Researcher: The target is bacterial calpastatin, possibly a single domain of it.

Target sequence: MPEASGDPYDLNRFVEAQDLIYARAAAELAAGCKRSHWMWFVFPQIEGLGKSETAQRYAIRSLDEARAYLDHPLLGVRLKECIGLVNEVEGRSAHEIFGSPDDLKFHSSMTLFAAAAPQEPLFADALRKYFDGRRDPLTLAALSGSGENLLNR

Starting minibinder sequence: MKKPTKKQKEIIEELMERFAKYRKEYSKLIDEYFEEGDDETAFEVDEEYDDIMDEQNFYNGGPDEIIKGMKKAIKKLKKQLKEVKKARQ

The two are predicted to dock like this:
Amino acid sequence: MPEASGDPYDLNRFVEAQDLIYARAAAELAAGCKRSHWMWFVFPQIEGLGKSETAQRYAIRSLDEARAYLDHPLLGVRLKECIGLVNEVEGRSAHEIFGSPDDLKFHSSMTLFAAAAPQEPLFADALRKYFDGRRDPLTLAALSGSGENLLNR
Amino acid sequence: MKKPTKKQKEIIEELMERFAKYRKEYSKLIDEYFEEGDDETAFEVDEEYDDIMDEQNFYNGGPDEIIKGMKKAIKKLKKQLKEVKKARQ
């Protein structure tokens, strides 16, 4: 049986990356304090924002890939679970939850997925709660094909 | 992936706490660069952290290989953090 078209965006890279750390990531989010290394592949960003090999490997390349991520039976469920946990945290800013610069990465990720699925309230809710409803201008610029100046990375 | 023994779980947890402490120190320095308006250096420090963490193989091999990789990363984080702090003097 051919499998060539079963994962056209190679979303399995995220499944593999999350395998050992997802439970820990969820627990840290529930506690309102990110403590370990998982940002790039739990809250993915649009391509062009990071320079490291990991940032490039786990970059989302298009809105179509972001939609496929959300439709993925494991990854979409996990992303919504994580955002739900973050949105339930009381009394902490994104900076206090994620630290620097992971708070900016969270902003970028929520902007990407809000653009990919405007009907899903969780992303807009996170933007409203933690960023005054503002979208990340770097992500918006990358989606339109410009934005490298601010990241000069 | 092999299931870690009780002793291996304890070691991994201790190392994860050390990672959390180093990440906190890195984030503090990154915040200092943002406060100074040096966003470029702030992102460079984060990318140096990412490069060290990217060398980790958190999901390949058994618990002993994971522990060995974690110890190597901690040593590199400590060295890199020292170099960043020295550059700020």

Modeller: All structures and outcomes here are computed predictions, not measurements, and real binding may differ.

Researcher: Does A20D make the binder–target association less stable?

Modeller: Yes, it is predicted to be less stable. Ala20, on the binder's first helix, rests against target Arg35. Aspartate adds a salt bridge there, but binder Phe34 loses touch with target Pro101. The ion pair may not repay the cost of stripping water from a carboxylate.

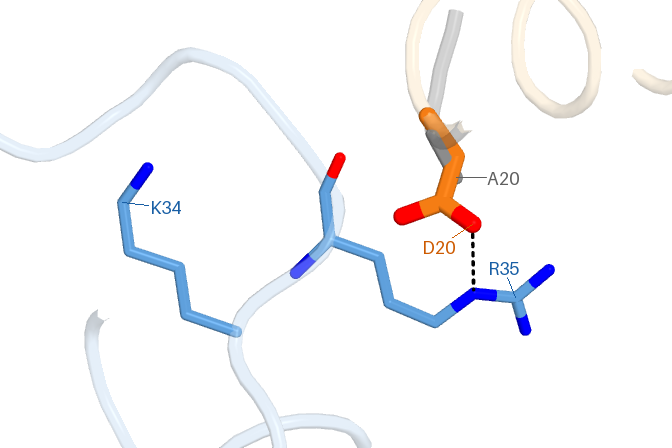
A20D beside target Lys34 and Arg35, with the old side chain gray, the new one orange and target residues blue. Dashes in these pictures mark polar contacts in a single prediction; the text goes by what most predictions agree on, which may be fewer bonds.

Researcher: Suppose someone swaps in D50V. Is that an upgrade?

Modeller: No, a large predicted downgrade. Asp50, on the binder's second helix, hydrogen-bonds to target Trp40 and pairs with Lys105. Valine can do neither, and the complex has no reliable pose. Losing a polar group probably hurts here.

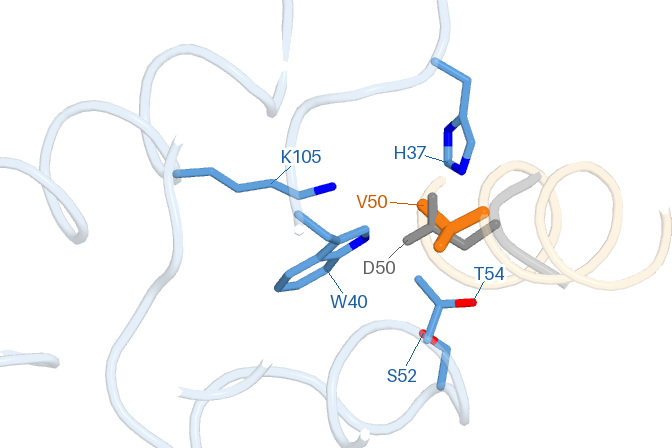
D50V laid onto the earlier pose, near target Trp40 and Lys105.

Researcher: Rate Y59K as a modification.

Modeller: Neutral, going by the prediction. Binder Tyr59, in a loop, only grazes target Ala17 and Leu20, so there seems little to lose. Lysine sits near the similarly charged target Arg57, while binder Phe34 and Tyr49 gain contacts. The starting design remains the incumbent.

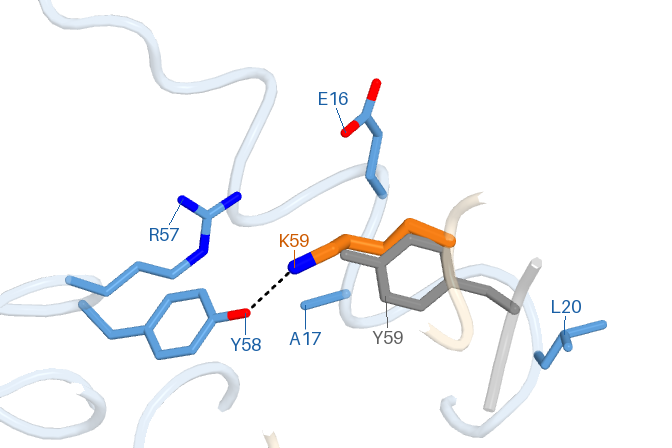
Y59K near target Ala17, Leu20 and Arg57.

Researcher: How does binding shift, if at all, with F43E?

Modeller: It is expected to shift downward. Phe43, on the binder's second helix, lies against target Leu104, whereas glutamate finds no lasting partner. A charged group is presumably a poor cover for that hydrophobic patch.

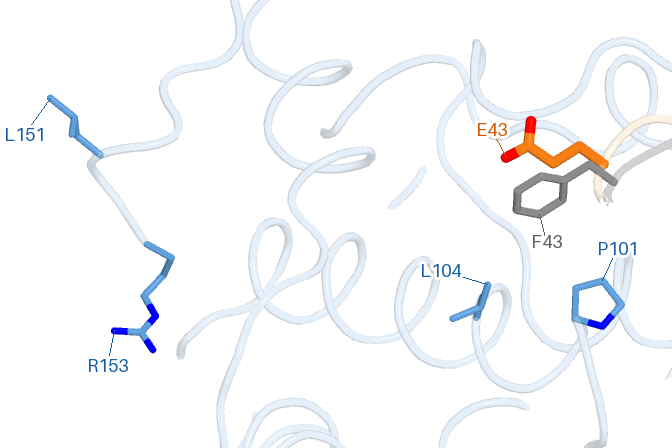
F43E near target Pro101 and Leu104.

Researcher: Tell me what E13N does to affinity.

Modeller: It leaves predicted affinity about unchanged, and is not kept. On the binder's first helix, Glu13's salt bridge to target Arg24 becomes a hydrogen bond, and binder Asp50 gains a backbone hydrogen bond with target Thr54. A neutral polar partner seems enough for Arg24.

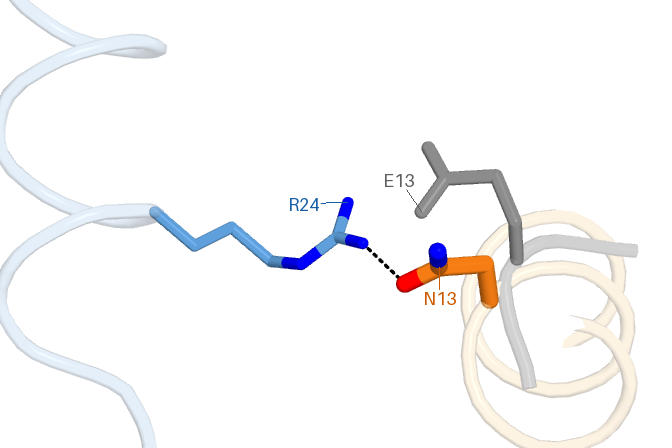
E13N beside target Arg24.

Researcher: Evaluate I12F: better binder, worse binder, or equivalent?

Modeller: A better binder, as modelled, and the new incumbent. Ile12, on the binder's first helix, has no persistent contact with the target, while phenylalanine just brushes target Arg24. Binder Asp54 also stops nestling against target Thr54. These small changes don't explain the gain well.

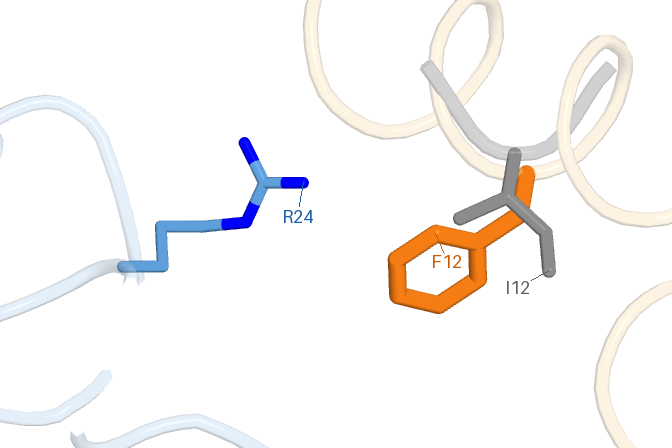
I12F near target Arg24.

Researcher: Does F34E destabilize the association?

Modeller: Yes, the predicted association is far less stable. Phe34, on the binder's first helix, covers target Pro101 and Leu104. With glutamate, no dependable arrangement emerges. As with Phe43, this patch appears to need a nonpolar partner.

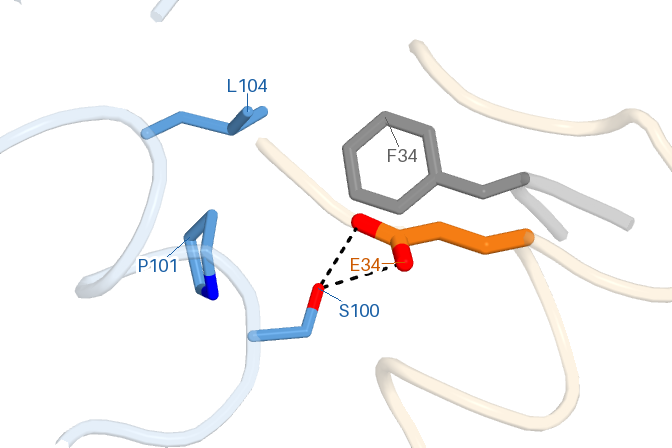
F34E near target Ser100, Pro101 and Leu104.

Researcher: Would swapping in S27H be an upgrade?

Modeller: No, a steep computed downgrade. Ser27, on the binder's first helix, hydrogen-bonds to the backbone of target Ser100. Histidine gives that up and leans on target Gly99. Binder Arg23 gains a bond to the target's Phe98 backbone, and binder Asp54 regains its packing, without rescuing the design. The site probably suits a small hydroxyl group.

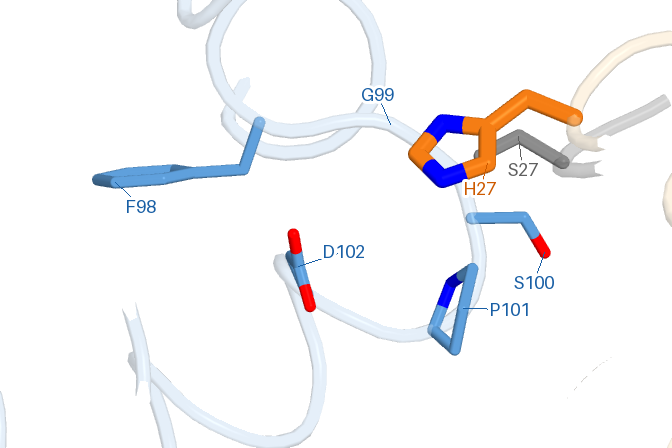
S27H against the target stretch from Phe98 to Asp102.

Researcher: How do you rate D46W?

Modeller: Very harmful, the prediction says. Asp46, on the binder's second helix, touches target Pro101 and forms a salt bridge with Lys105, despite the nearby negative Asp102. Tryptophan leaves the docking uncertain, plausibly because it removes the charge and crowds the site.

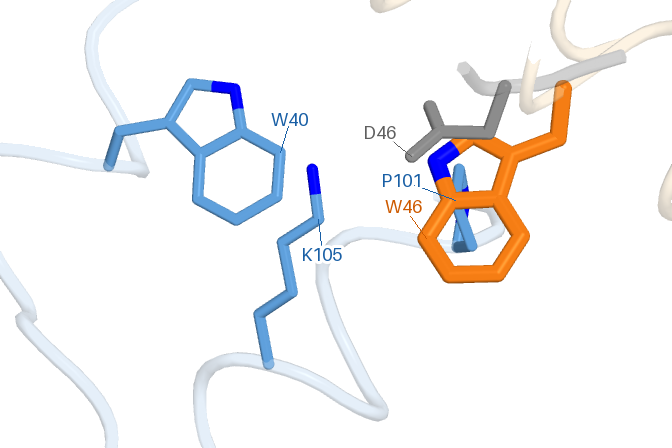
D46W near target Trp40, Pro101 and Lys105.

Researcher: Which way, if any, does binding move with E13W?

Modeller: Downward, in the prediction. Tryptophan lies against target Arg24 in place of the binder's salt bridge. Since asparagine is tolerated, the likely problem is bulk or the missing polar bond, more than the lost charge.

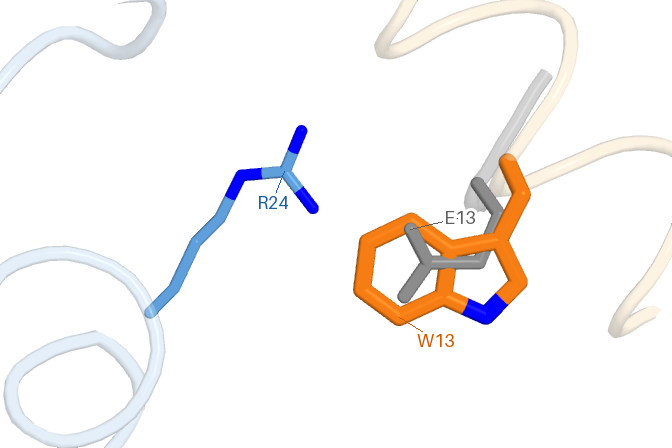
E13W beside target Arg24.

Researcher: What does D46Y do to affinity?

Modeller: It sharply lowers the expected affinity. The binder again has no trustworthy pose. Tyrosine offers a hydroxyl, but like tryptophan it is large and cannot form a salt bridge with target Lys105. These substitutions don't separate size from charge.

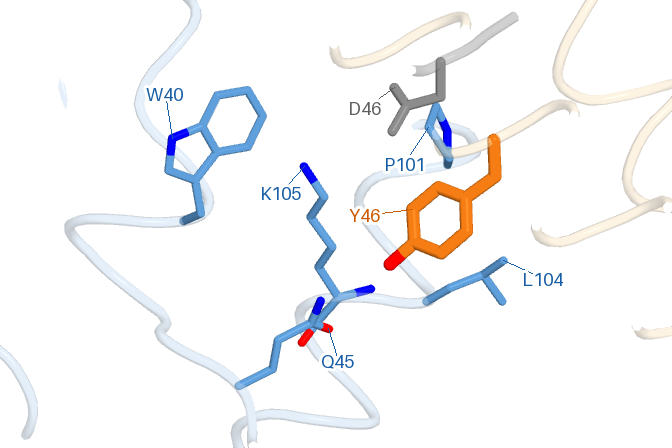
D46Y near target Pro101, Leu104 and Lys105.

Researcher: Evaluate A20D again, now alongside Phe12: better, worse, or equivalent?

Modeller: A far worse binder, by prediction. Aspartate again keeps alanine's contact with target Arg35 and adds a salt bridge, so the contacts don't explain the drop. Both rounds suggest that a small neutral residue fits better.

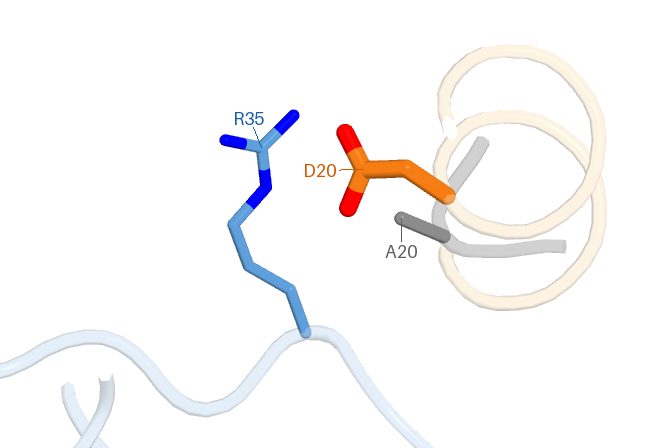
A20D beside target Arg35.

Researcher: Does F12L make the association less stable?

Modeller: Yes, much less stable as modelled. Leucine lacks the ring's light touch on target Arg24. Binder Glu47 loses its hydrogen bond to the backbone of target Lys51, though binder Tyr59 gains contact with target Phe41. Phenylalanine outdoes both aliphatic residues, perhaps by influencing how the helices sit.

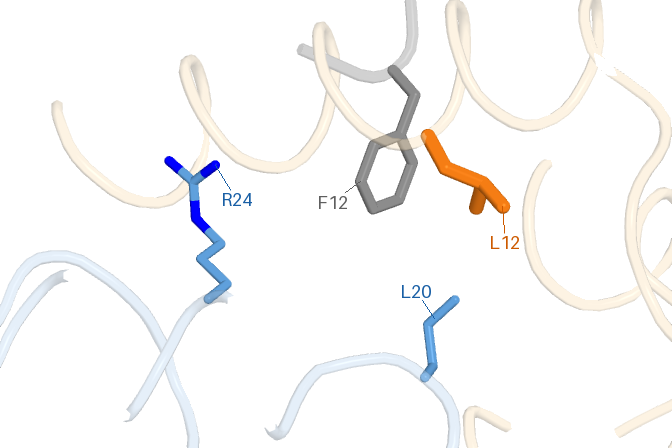
F12L near target Leu20 and Arg24.

Researcher: Suppose I30S goes in. Is that an upgrade?

Modeller: No, a major predicted downgrade. Ile30, on the binder's first helix, fits against target Ser100 and Pro101. With serine, the binder cannot be placed with confidence, probably because a small polar side chain leaves the proline poorly covered.

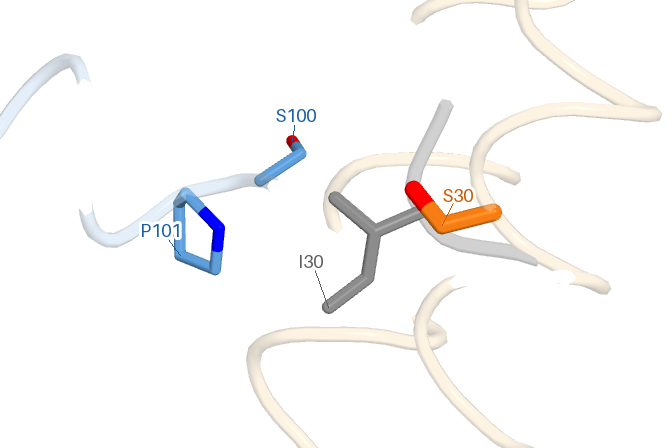
I30S near target Ser100 and Pro101.

Researcher: Rate Y59K on the Phe12 incumbent.

Modeller: Predicted to be beneficial, and it becomes the incumbent. Here binder Tyr59 rests on target Glu16 and Ala17, while lysine holds no consistent contact, so the contacts don't account for the gain. The same substitution is neutral with Ile12, suggesting that context matters.

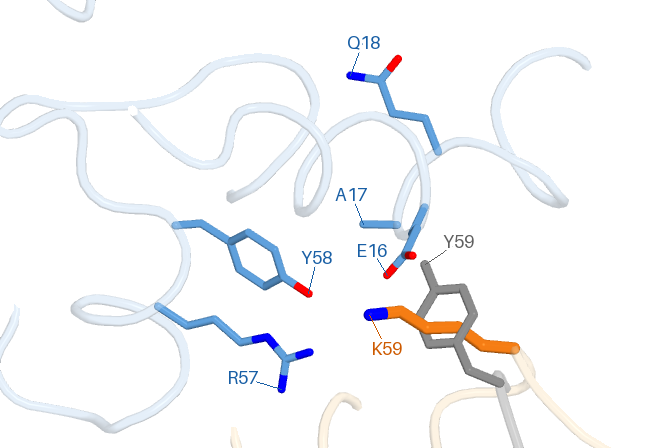
Y59K near target Glu16, Ala17 and Arg57.

Researcher: Does binding shift with Y49F?

Modeller: Predicted binding hardly shifts, and the incumbent stays. Tyr49, on the binder's second helix, skims target His37, and phenylalanine loses even that. Binder Lys59 reaches target Glu16, while binder Asp50 nears the negative target Asp102. The hydroxyl seems dispensable.

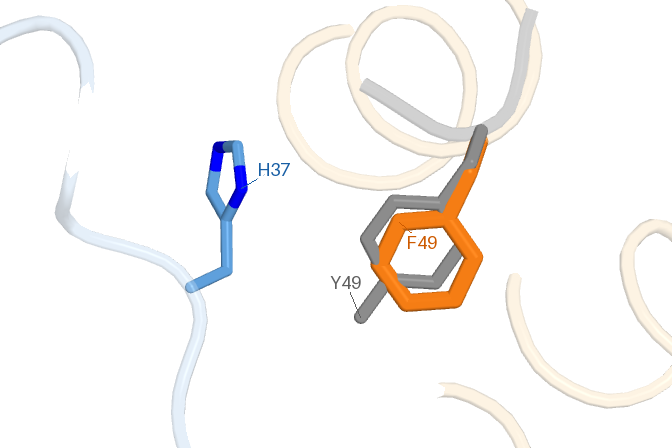
Y49F near target His37.

Researcher: Tell me what D50S does to affinity.

Modeller: It raises predicted affinity, and is kept. Binder Asp50 hydrogen-bonds to target His37 and Trp40 and pairs with Lys105. Serine retains only the Trp40 bond, fitting against Trp40 and Thr54. Meanwhile binder Glu47 meets target Trp40, binder Asp54 bonds to target His37, and binder Lys59 forms a salt bridge with target Glu16. Given the valine result, hydrogen bonding to Trp40 appears to matter more than charge.

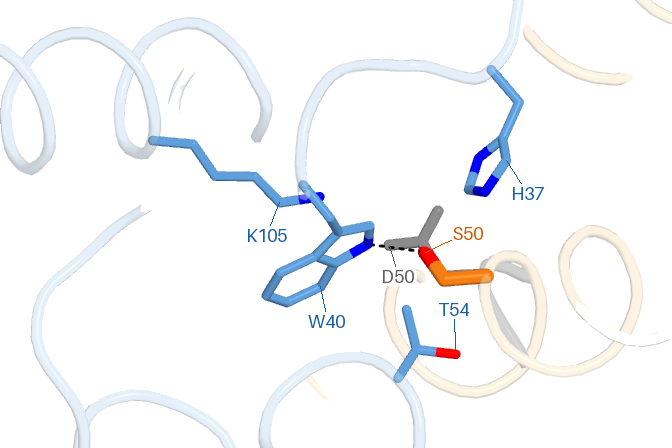
D50S among target His37, Trp40, Thr54 and Lys105.

Researcher: Which design is best overall?

Modeller: The one carrying I12F+D50S+Y59K, predicted to bind far better than the start, with a confidently modelled interface.

Its sequence: MKKPTKKQKEIFEELMERFAKYRKEYSKLIDEYFEEGDDETAFEVDEEYSDIMDEQNFKNGGPDEIIKGMKKAIKKLKKQLKEVKKARQ

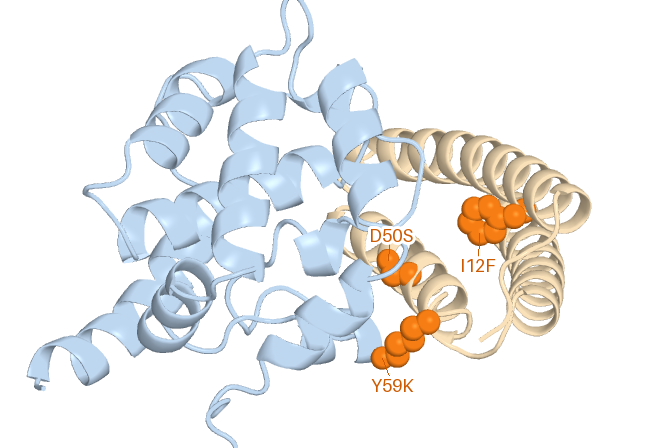
The whole final complex, with the target pale blue, the binder pale orange and side chains differing from the start as orange spheres.

Researcher: What does this target want from a binder?

Modeller: The predictions favor hydrophobic cover for target Pro101 and Leu104, supplied by binder Ile30, Phe34 and Phe43. Around that patch they favor compact polar side chains: binder Ser27 for the target's Ser100 backbone, binder Asp46 for target Lys105, and binder Ser50 for target Trp40.

Elsewhere they favor a polar partner for target Arg24 at binder position 13, and alanine at 20, facing target Arg35. Phenylalanine at 12 and, in its company, lysine at 59 also help, for less clear reasons.

They disfavor polar or charged replacements over the hydrophobic patch, bulky rings at binder positions 13, 27 and 46, valine at 50, and aspartate at 20, even though it adds a salt bridge.